# Substitutions in a minibinder directed at a NIPSNAP domain-containing protein

The target was a NIPSNAP domain-containing protein from Mycobacteriaceae. Its site combined a β-strand available for backbone pairing with an adjoining helical surface bearing aromatic, methionine and polar side chains.

Target sequence: MTVVSFVLLRPKPGTNWDAIQKHIKKGCDLARKHGAENVTTLWNVAGGPATGTLAVLSSTADWTSYGKVQESMMADADMQALMSDPKSPIASWETYLSQTIPDI

Starting sequence of the 78-residue minibinder: SAPLSFFASSEFEVDPDDPSRGSFRLEMEIRRARDADGRVVLVVYRRTVRGDMSPLAATQLRDREIRELTALIEELEQ

A model of the two together, with the target as the first chain:
């Protein structure tokens, strides 16, 4: 069983790609620092309502590991600064947490 | 009896007039592939949480709710 996190990110209008990329990279590096696995970024080029958005996928071995990663990450001052940044290029995000189905 | 699992989704939208806060919504579901009688049950429990708060506070609230619910699921699967 694996816990999978999918975060869909919608940029603020008018924000350039460099600012978006730097912001998302910081978040991904912090997730990796605190133990998230398979951290992958996507640009949704065609997908109905998700078209033109960015996504971050990551995983942990179980719900206990997910909790430890989140606790460690939320206590990290760099993560707190990233989430509180008034110049953040991100207007909104959606998070979907799932677990794998055994034997499929 | 089939194992319990859960799915969580959340959304946060930054207040365009105050980037230190925004609107938050969390929805959680507990699912079971099969009940004690062998019937498939898709959703056993659903909870919605909303509020206006900072991005950090919203994430902390989400993670607390998830931790509490997953601990309950583990206890129930004894």
């Amino acid at each position: 069983m694996t816990v999978v996190s999918f975060v869909l990110l919608r940029p603020k209008p008018g924000t350039n790609w460099d600012a978006i990329q730097k912001h998302i990279k910081k978040g991904c590096d912090l997730a990796r620092k605190h133990g998230a696995e398979n951290v992958t970024t996507l640009w949704n080029v065609a997908g109905g309502p998700a078209t033109g958005t960015l996504a971050v996928l990551s995983s942990t071995a179980d719900w206990t590991s997910y909790g430890k990663v989140q606790e460690s990450m939320m206590a990290d001052a760099d993560m707190q600064a990233l989430m509180s940044d008034p110049k953040s290029p991100i207007a909104s995000w959606e998070t979907y947490l799932s677990q794998t189905i055994p034997d499929i | 009896s089939a194992p319990l699992s859960f799915f969580a989704s959340s959304e946060f939208e930054v207040d365009p007039d105050d980037p230190s806060r925004g609107s938050f919504r969390l929805e959680m579901e507990i699912r079971r592939a099969r009940d004690a009688d062998g019937r498939v049950v898709l959703v056993v429990y659903r909870r919605t949480v909303r509020g206006d708060m900072s991005p950090l506070a919203a994430t902390q609230l989400r993670d607390r709710e998830i931790r509490e619910l997953t601990a309950l699921i583990e206890e129930l699967e004894q």

In the starting model, the binder's first strand paired with the target's strand, with binder A8, S10, F12 and V14 forming backbone hydrogen bonds to target L97, T95, W93 and A91, respectively. The binder's helix, from P55 to T70, lay against a surface that included target W63, Y66, Q70, M74 and M83. All structures and binding effects described here were computed, not measured. Each mutant was made from the running best and compared with it.

## E to R at position 11

The mutant with E to R at position 11 behaved as an improved binder in the predictions. On the binder's strand, E11 had rested against target E94, placing like charges together. Arginine kept that contact and formed a salt bridge, although it came near the positive target R10, and binder D63 lost its hydrogen bond to target Y66. Relief of repulsion from E94 plausibly outweighed these costs. The substitution was carried forward.

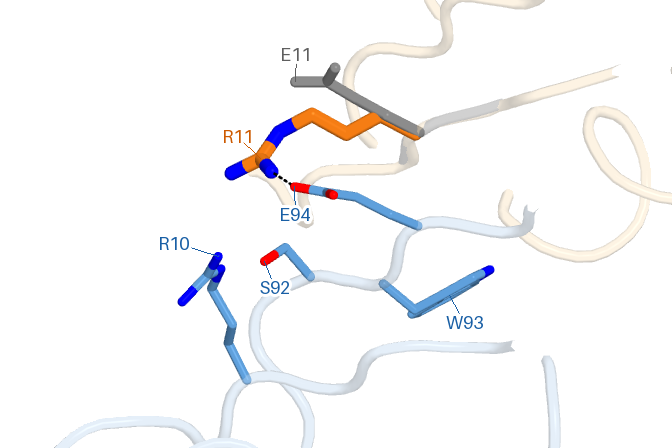
E to R at position 11, with the old side chain in gray, the new one in orange, and target R10, S92, W93 and E94 in blue. Here and below, any dashes link polar atoms that lie close in one sampled model; some don't hold up in repeat predictions, and the text doesn't count them.

## F to S at position 7

Substituting F to S at position 7 appeared to have little effect on predicted binding. The binder's phenylalanine had lain against target Y96, whereas serine only grazed target L97. The aromatic contact therefore seemed dispensable, but the running best retained F7.

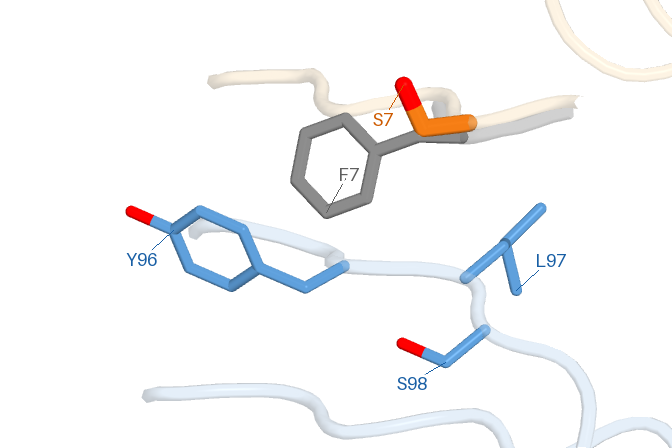
F to S at position 7, beside target Y96, L97 and S98.

## T to E at position 59

Given T to E at position 59, the mutant was expected to surpass the running best in binding the target. Both side chains reached from the binder's helix to target M74 and M83, so the contacts did not explain the gain. The longer glutamate may have fitted this space better while offering a polar tip. E59 was carried forward.

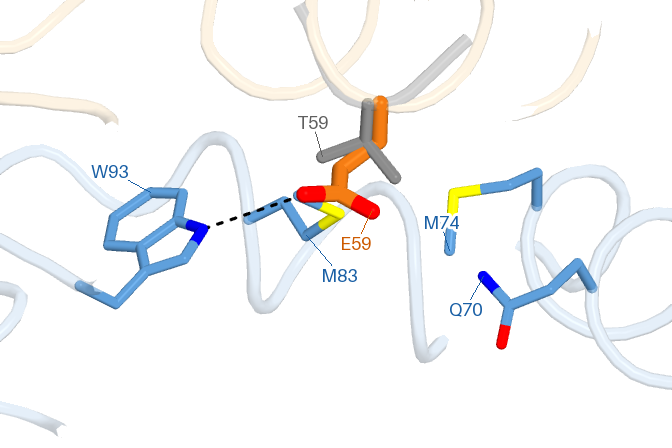
T to E at position 59, with target Q70, M74, M83 and W93.

## E to A at position 59

The mutant with E to A at position 59 was predicted to have much lower affinity. Alanine still touched target M74 but no longer reached M83, and a new contact between binder V14 and target W93 did not compensate. A methyl group was probably too small for this part of the site. E59 stayed.

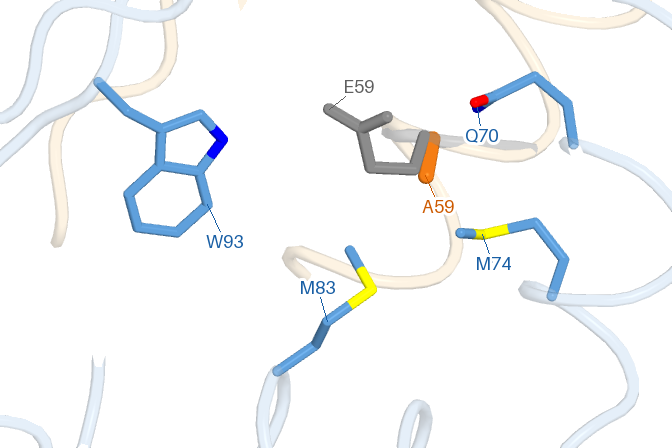
E to A at position 59, with target Q70, M74, M83 and W93.

## D to A at position 63

The substitution D to A at position 63 probably made a better binder, according to the model. Aspartate on the binder's helix had hydrogen-bonded to target Q70. Alanine gave up that bond but lay against both Q70 and M74. Elsewhere, binder Q60 met target M74, while binder R62 and E74 gained hydrogen bonds to target Q70 and T64, respectively. A small, uncharged, helix-favoring residue may have let the helix settle more closely. A63 was carried forward.

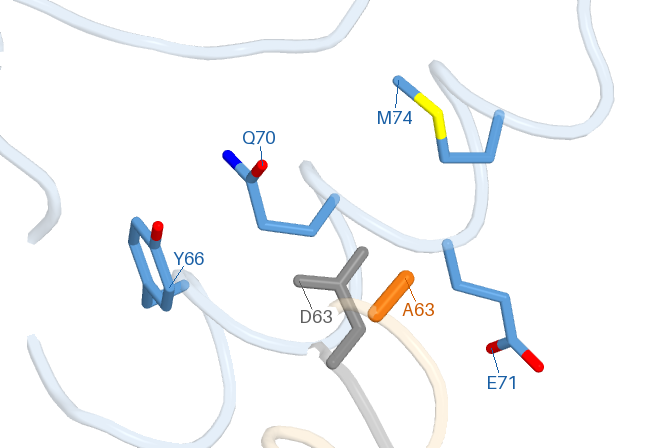
D to A at position 63, near target Y66, Q70, E71 and M74.

## F to V at position 6

When F to V at position 6 was applied, binding was predicted to strengthen. Either side chain on the binder's strand contacted target W63, and in the mutant binder R67 also reached target K68. Valine is compact and favors strands, so it may have fitted more easily beside the bulky tryptophan. V6 joined R11, E59 and A63 in the running best.

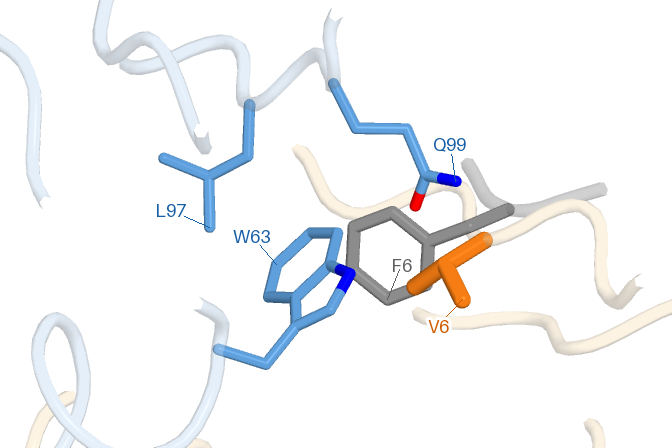
F to V at position 6, near target W63, L97 and Q99.

## R to F at position 11

The mutant with R to F at position 11 behaved in the model as a binder equivalent to the running best. By this stage binder R11 touched target E94 without a salt bridge. Phenylalanine preserved that contact and added target S92. This suggested that the earlier gain owed more to removing a negative charge than to adding a positive one. R11 was retained.

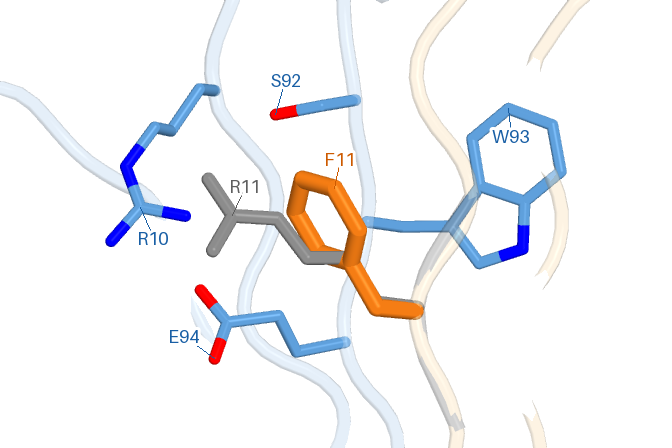
R to F at position 11, with target R10, S92, W93 and E94.

## R to D at position 62

Substituting R to D at position 62 appeared to impair predicted binding severely. From the binder's helix, arginine had hydrogen-bonded to target Y66 and Q70 and rested on T95, linking the helical and strand parts of the site. Aspartate scarcely reached Q70, and binder Q60 and R67 lost their respective contacts with target M74 and K68. The short acid presumably lacked the necessary reach and hydrogen-bond donors. R62 was kept.

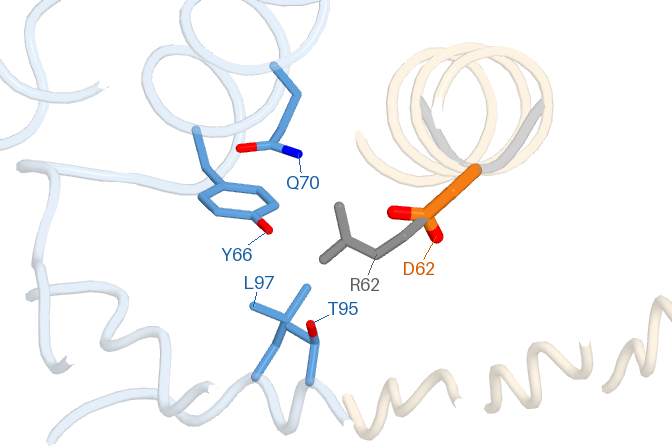
R to D at position 62, among target Y66, Q70, T95 and L97.

## S to V at position 9

Given S to V at position 9, the mutant was expected to roughly equal the running best in binding. Serine and valine both lay against target Y96 from the binder's strand. Extra nonpolar surface beside this ring brought no evident benefit, consistent with the tolerance seen at binder position 7. S9 remained.

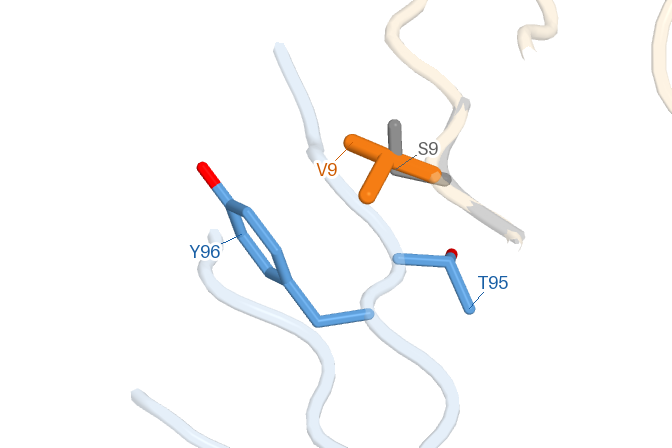
S to V at position 9, beside target T95 and Y96.

## A to V at position 8

The substitution A to V at position 8 was classed as preserving predicted affinity. Valine maintained the binder strand's backbone hydrogen bond and packing with target L97, and also touched target W63. There seemed to be room for a modestly larger side chain, but no reward for it, and A8 stayed.

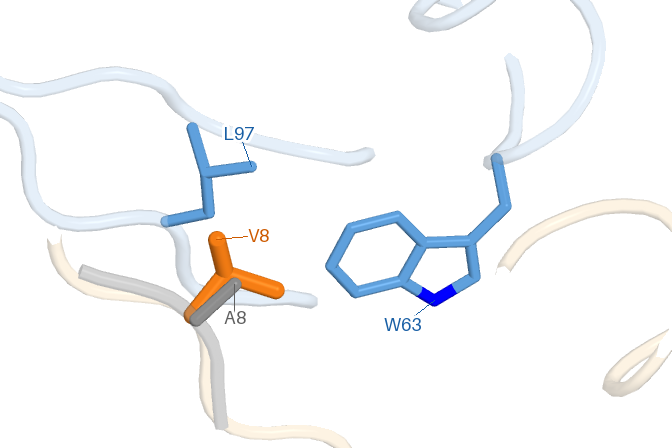
A to V at position 8, near target W63 and L97.

## R to K at position 11

By prediction, R to K at position 11 was probably a neutral change. Lysine conserved both the positive charge and the contact with target E94, a likely reason for the similar result. Binder R67 lost contact with target K68 at no apparent cost. The running best kept R11.

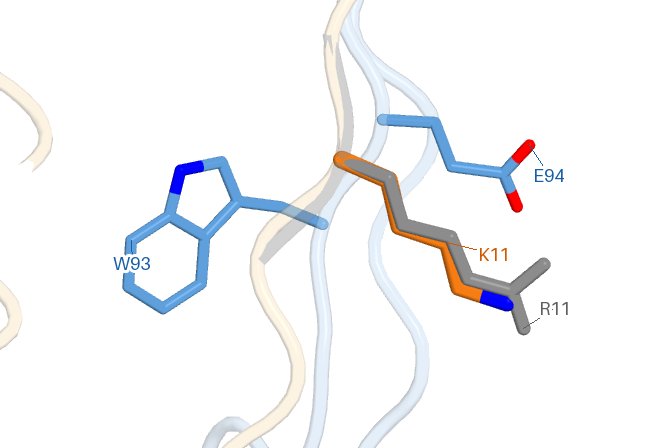
R to K at position 11, beside target W93 and E94.

## R to H at position 11

When R to H at position 11 was applied, binding was expected to persist essentially unchanged. Histidine, shorter and usually uncharged, met target E94 as arginine had. Arginine, lysine, phenylalanine and histidine thus fared alike, supporting the inference that avoiding an acid opposite E94 mattered most. R11 again remained.

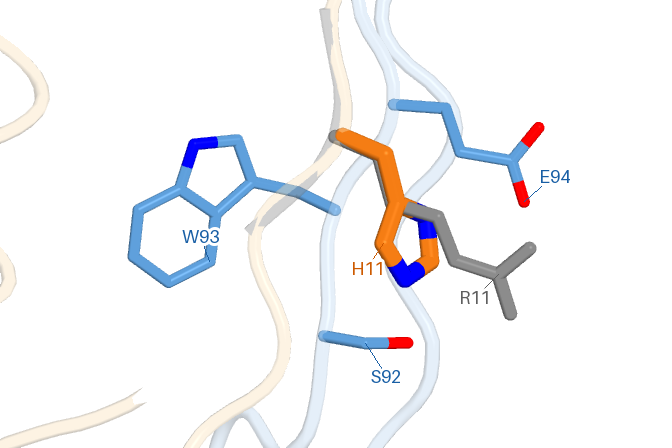
R to H at position 11, beside target S92, W93 and E94.

## T to A at position 70

The mutant with T to A at position 70 behaved much like the running best in computed binding. Threonine on the binder's helix had touched target W63 and T64, whereas alanine touched only W63. Binder A63 lost contact with target M74, and binder E74 lost its hydrogen bond to target T64. New contacts from binder V6 to target Q99 and binder L69 to target W63 may have offset these losses. T70 was retained.

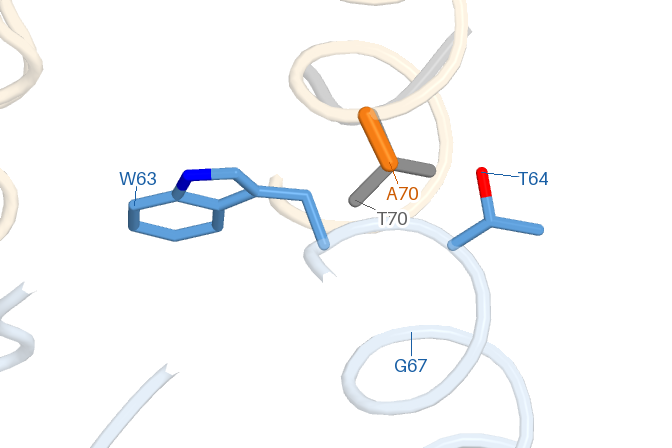
T to A at position 70, near target W63, T64 and G67.

## A to L at position 8

Substituting A to L at position 8 appeared to impair binding in the model. Leucine kept the backbone hydrogen bond and packing with target L97, so the local contacts offered no explanation. Binder R67 parted from target K68, but that had also happened in a neutral mutant. Since valine was tolerated, the longer leucine may have exceeded the available space. A8 was kept.

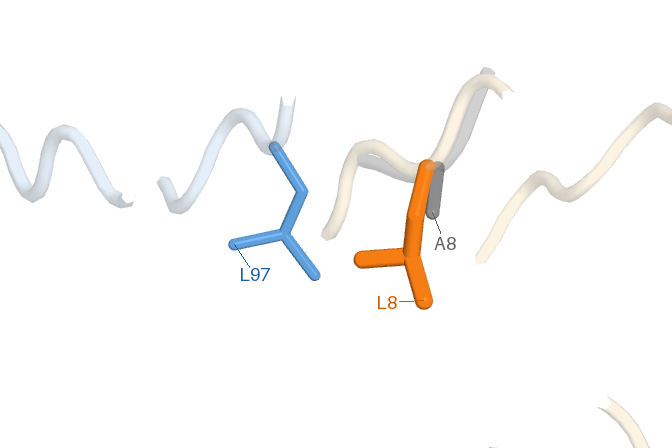
A to L at position 8, beside target L97.

## E to Y at position 13

Given E to Y at position 13, the mutant was expected to bind about as well as the running best. Tyrosine preserved this strand position's contact with target S92 and added a hydrogen bond to target E94. Such a bond may yield little if it merely replaces bonds to water. E13 stayed.

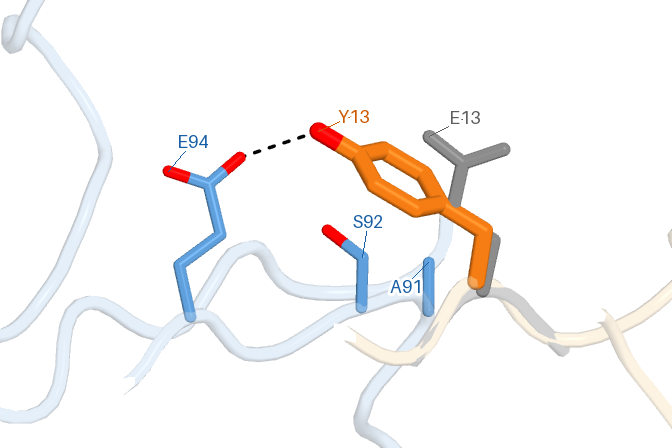
E to Y at position 13, with target A91, S92 and E94.

## E to Q at position 74

The mutant with E to Q at position 74 was predicted to preserve affinity. Glutamate near the end of the binder's helix had rested on target T64 and hydrogen-bonded to it, while glutamine made only a glancing contact. Binder R67 also separated from target K68. Neither interaction seemed to contribute much, and the substitution was not adopted.

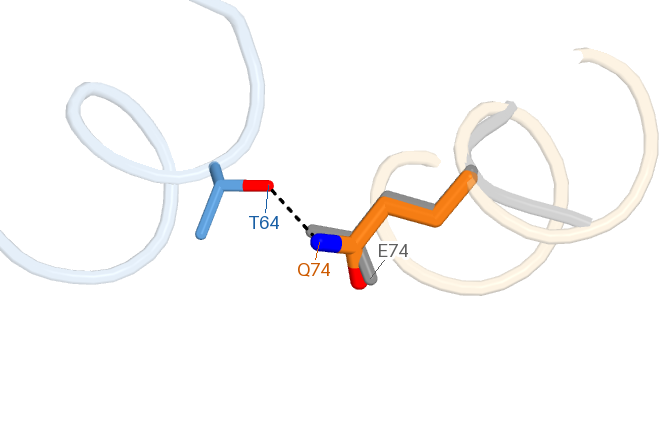
E to Q at position 74, beside target T64.

## Q to L at position 60

In the model, Q to L at position 60 was probably neutral for binding. Both side chains extended from the binder's helix to target M74. Although leucine is a natural partner for methionine, the methylene groups of glutamine may already have supplied the useful packing. Q60 remained.

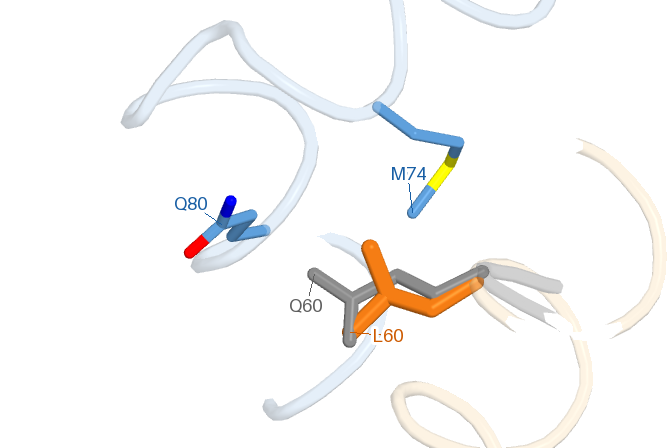
Q to L at position 60, near target M74 and Q80.

## I to V at position 66

When I to V at position 66 was applied, predicted binding held steady. Valine, smaller by a methylene group, maintained the binder helix's contact with target Y66, although binder R67 again lost target K68. Either branched side chain apparently covered the tyrosine adequately. I66 was retained.

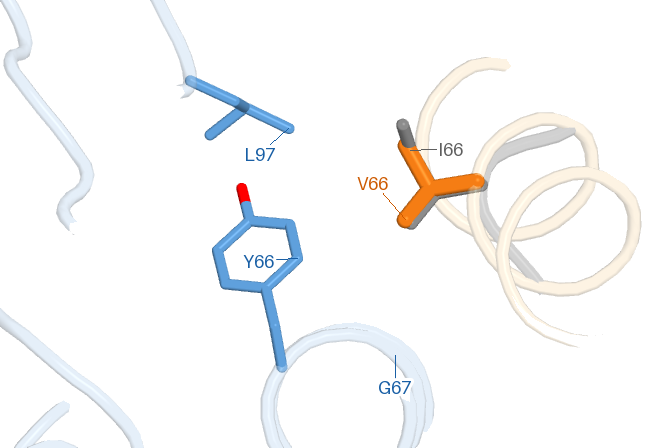
I to V at position 66, near target Y66, G67 and L97.

## E to A at position 59, with V6 and A63 present

In this later background, the mutant with E to A at position 59 behaved as a compromised binder in the predictions. Binder E59 now hydrogen-bonded to target W93 besides lying against M74 and M83. Alanine kept both methionine contacts but lost the bond, and binder Q60 lost contact with target M74. The penalty was clear, though smaller than before, perhaps because M83 stayed within reach. Glutamate's length and polar tip may therefore both have contributed. E59 was kept.

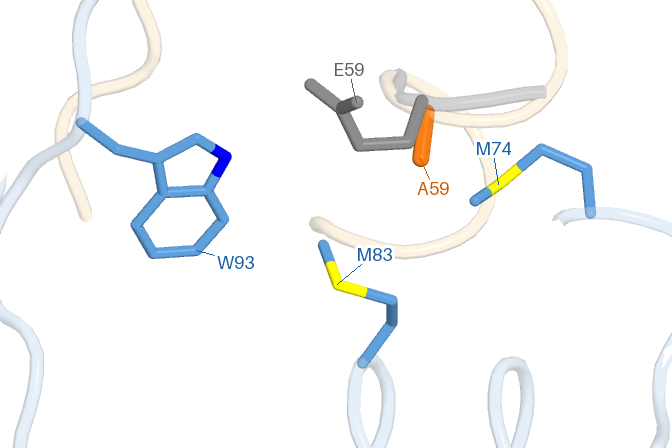
E to A at position 59, with target M74, M83 and W93.

## The best design and the preferences of the site

The best design overall combined F to V at position 6, E to R at position 11, T to E at position 59 and D to A at position 63. It was predicted to bind far better than the starting design, and its interface was modelled with confidence.

Final sequence: SAPLSVFASSRFEVDPDDPSRGSFRLEMEIRRARDADGRVVLVVYRRTVRGDMSPLAAEQLRAREIRELTALIEELEQ

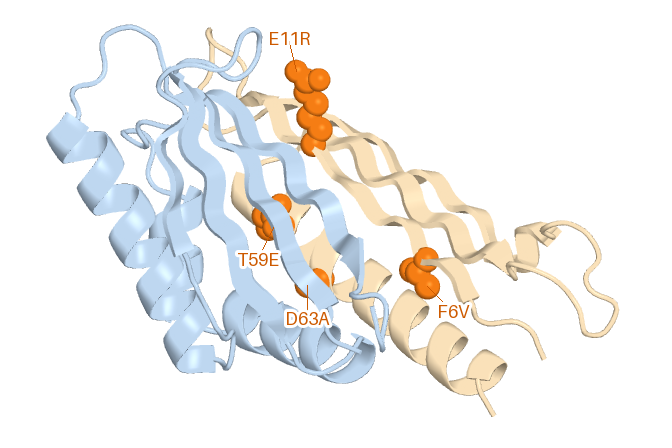
The whole final complex, with the target in pale blue, the binder in pale orange and the side chains that differ from the start as orange spheres.

The predictions favored a binder that paired its strand with the target's through the backbone at positions 8, 10, 12 and 14, with binder F12 against target W93. Along that strand, they preferred compact valine to phenylalanine at position 6, beside target W63, and accepted alanine or valine at position 8, beside target L97. At position 11, opposite target E94, every non-acidic residue tried served about equally. Binder positions 7, 9 and 13 tolerated the substitutions made there.

On the binder's helix, the predictions favored glutamate at position 59, reaching target M74, M83 and W93; arginine at position 62, bonding to target Y66 and Q70; and small, uncharged alanine at position 63, against target Q70 and M74. Binder positions 60, 66, 70 and 74 accepted modest changes. Binder P55, L56, R67 and I73 also contacted the target, with R67 forming a salt bridge to target E71, but were never varied. For predicted binding, the choices to avoid were phenylalanine at position 6, leucine at position 8, glutamate at position 11, a short side chain at position 59, and aspartate at position 62 or 63.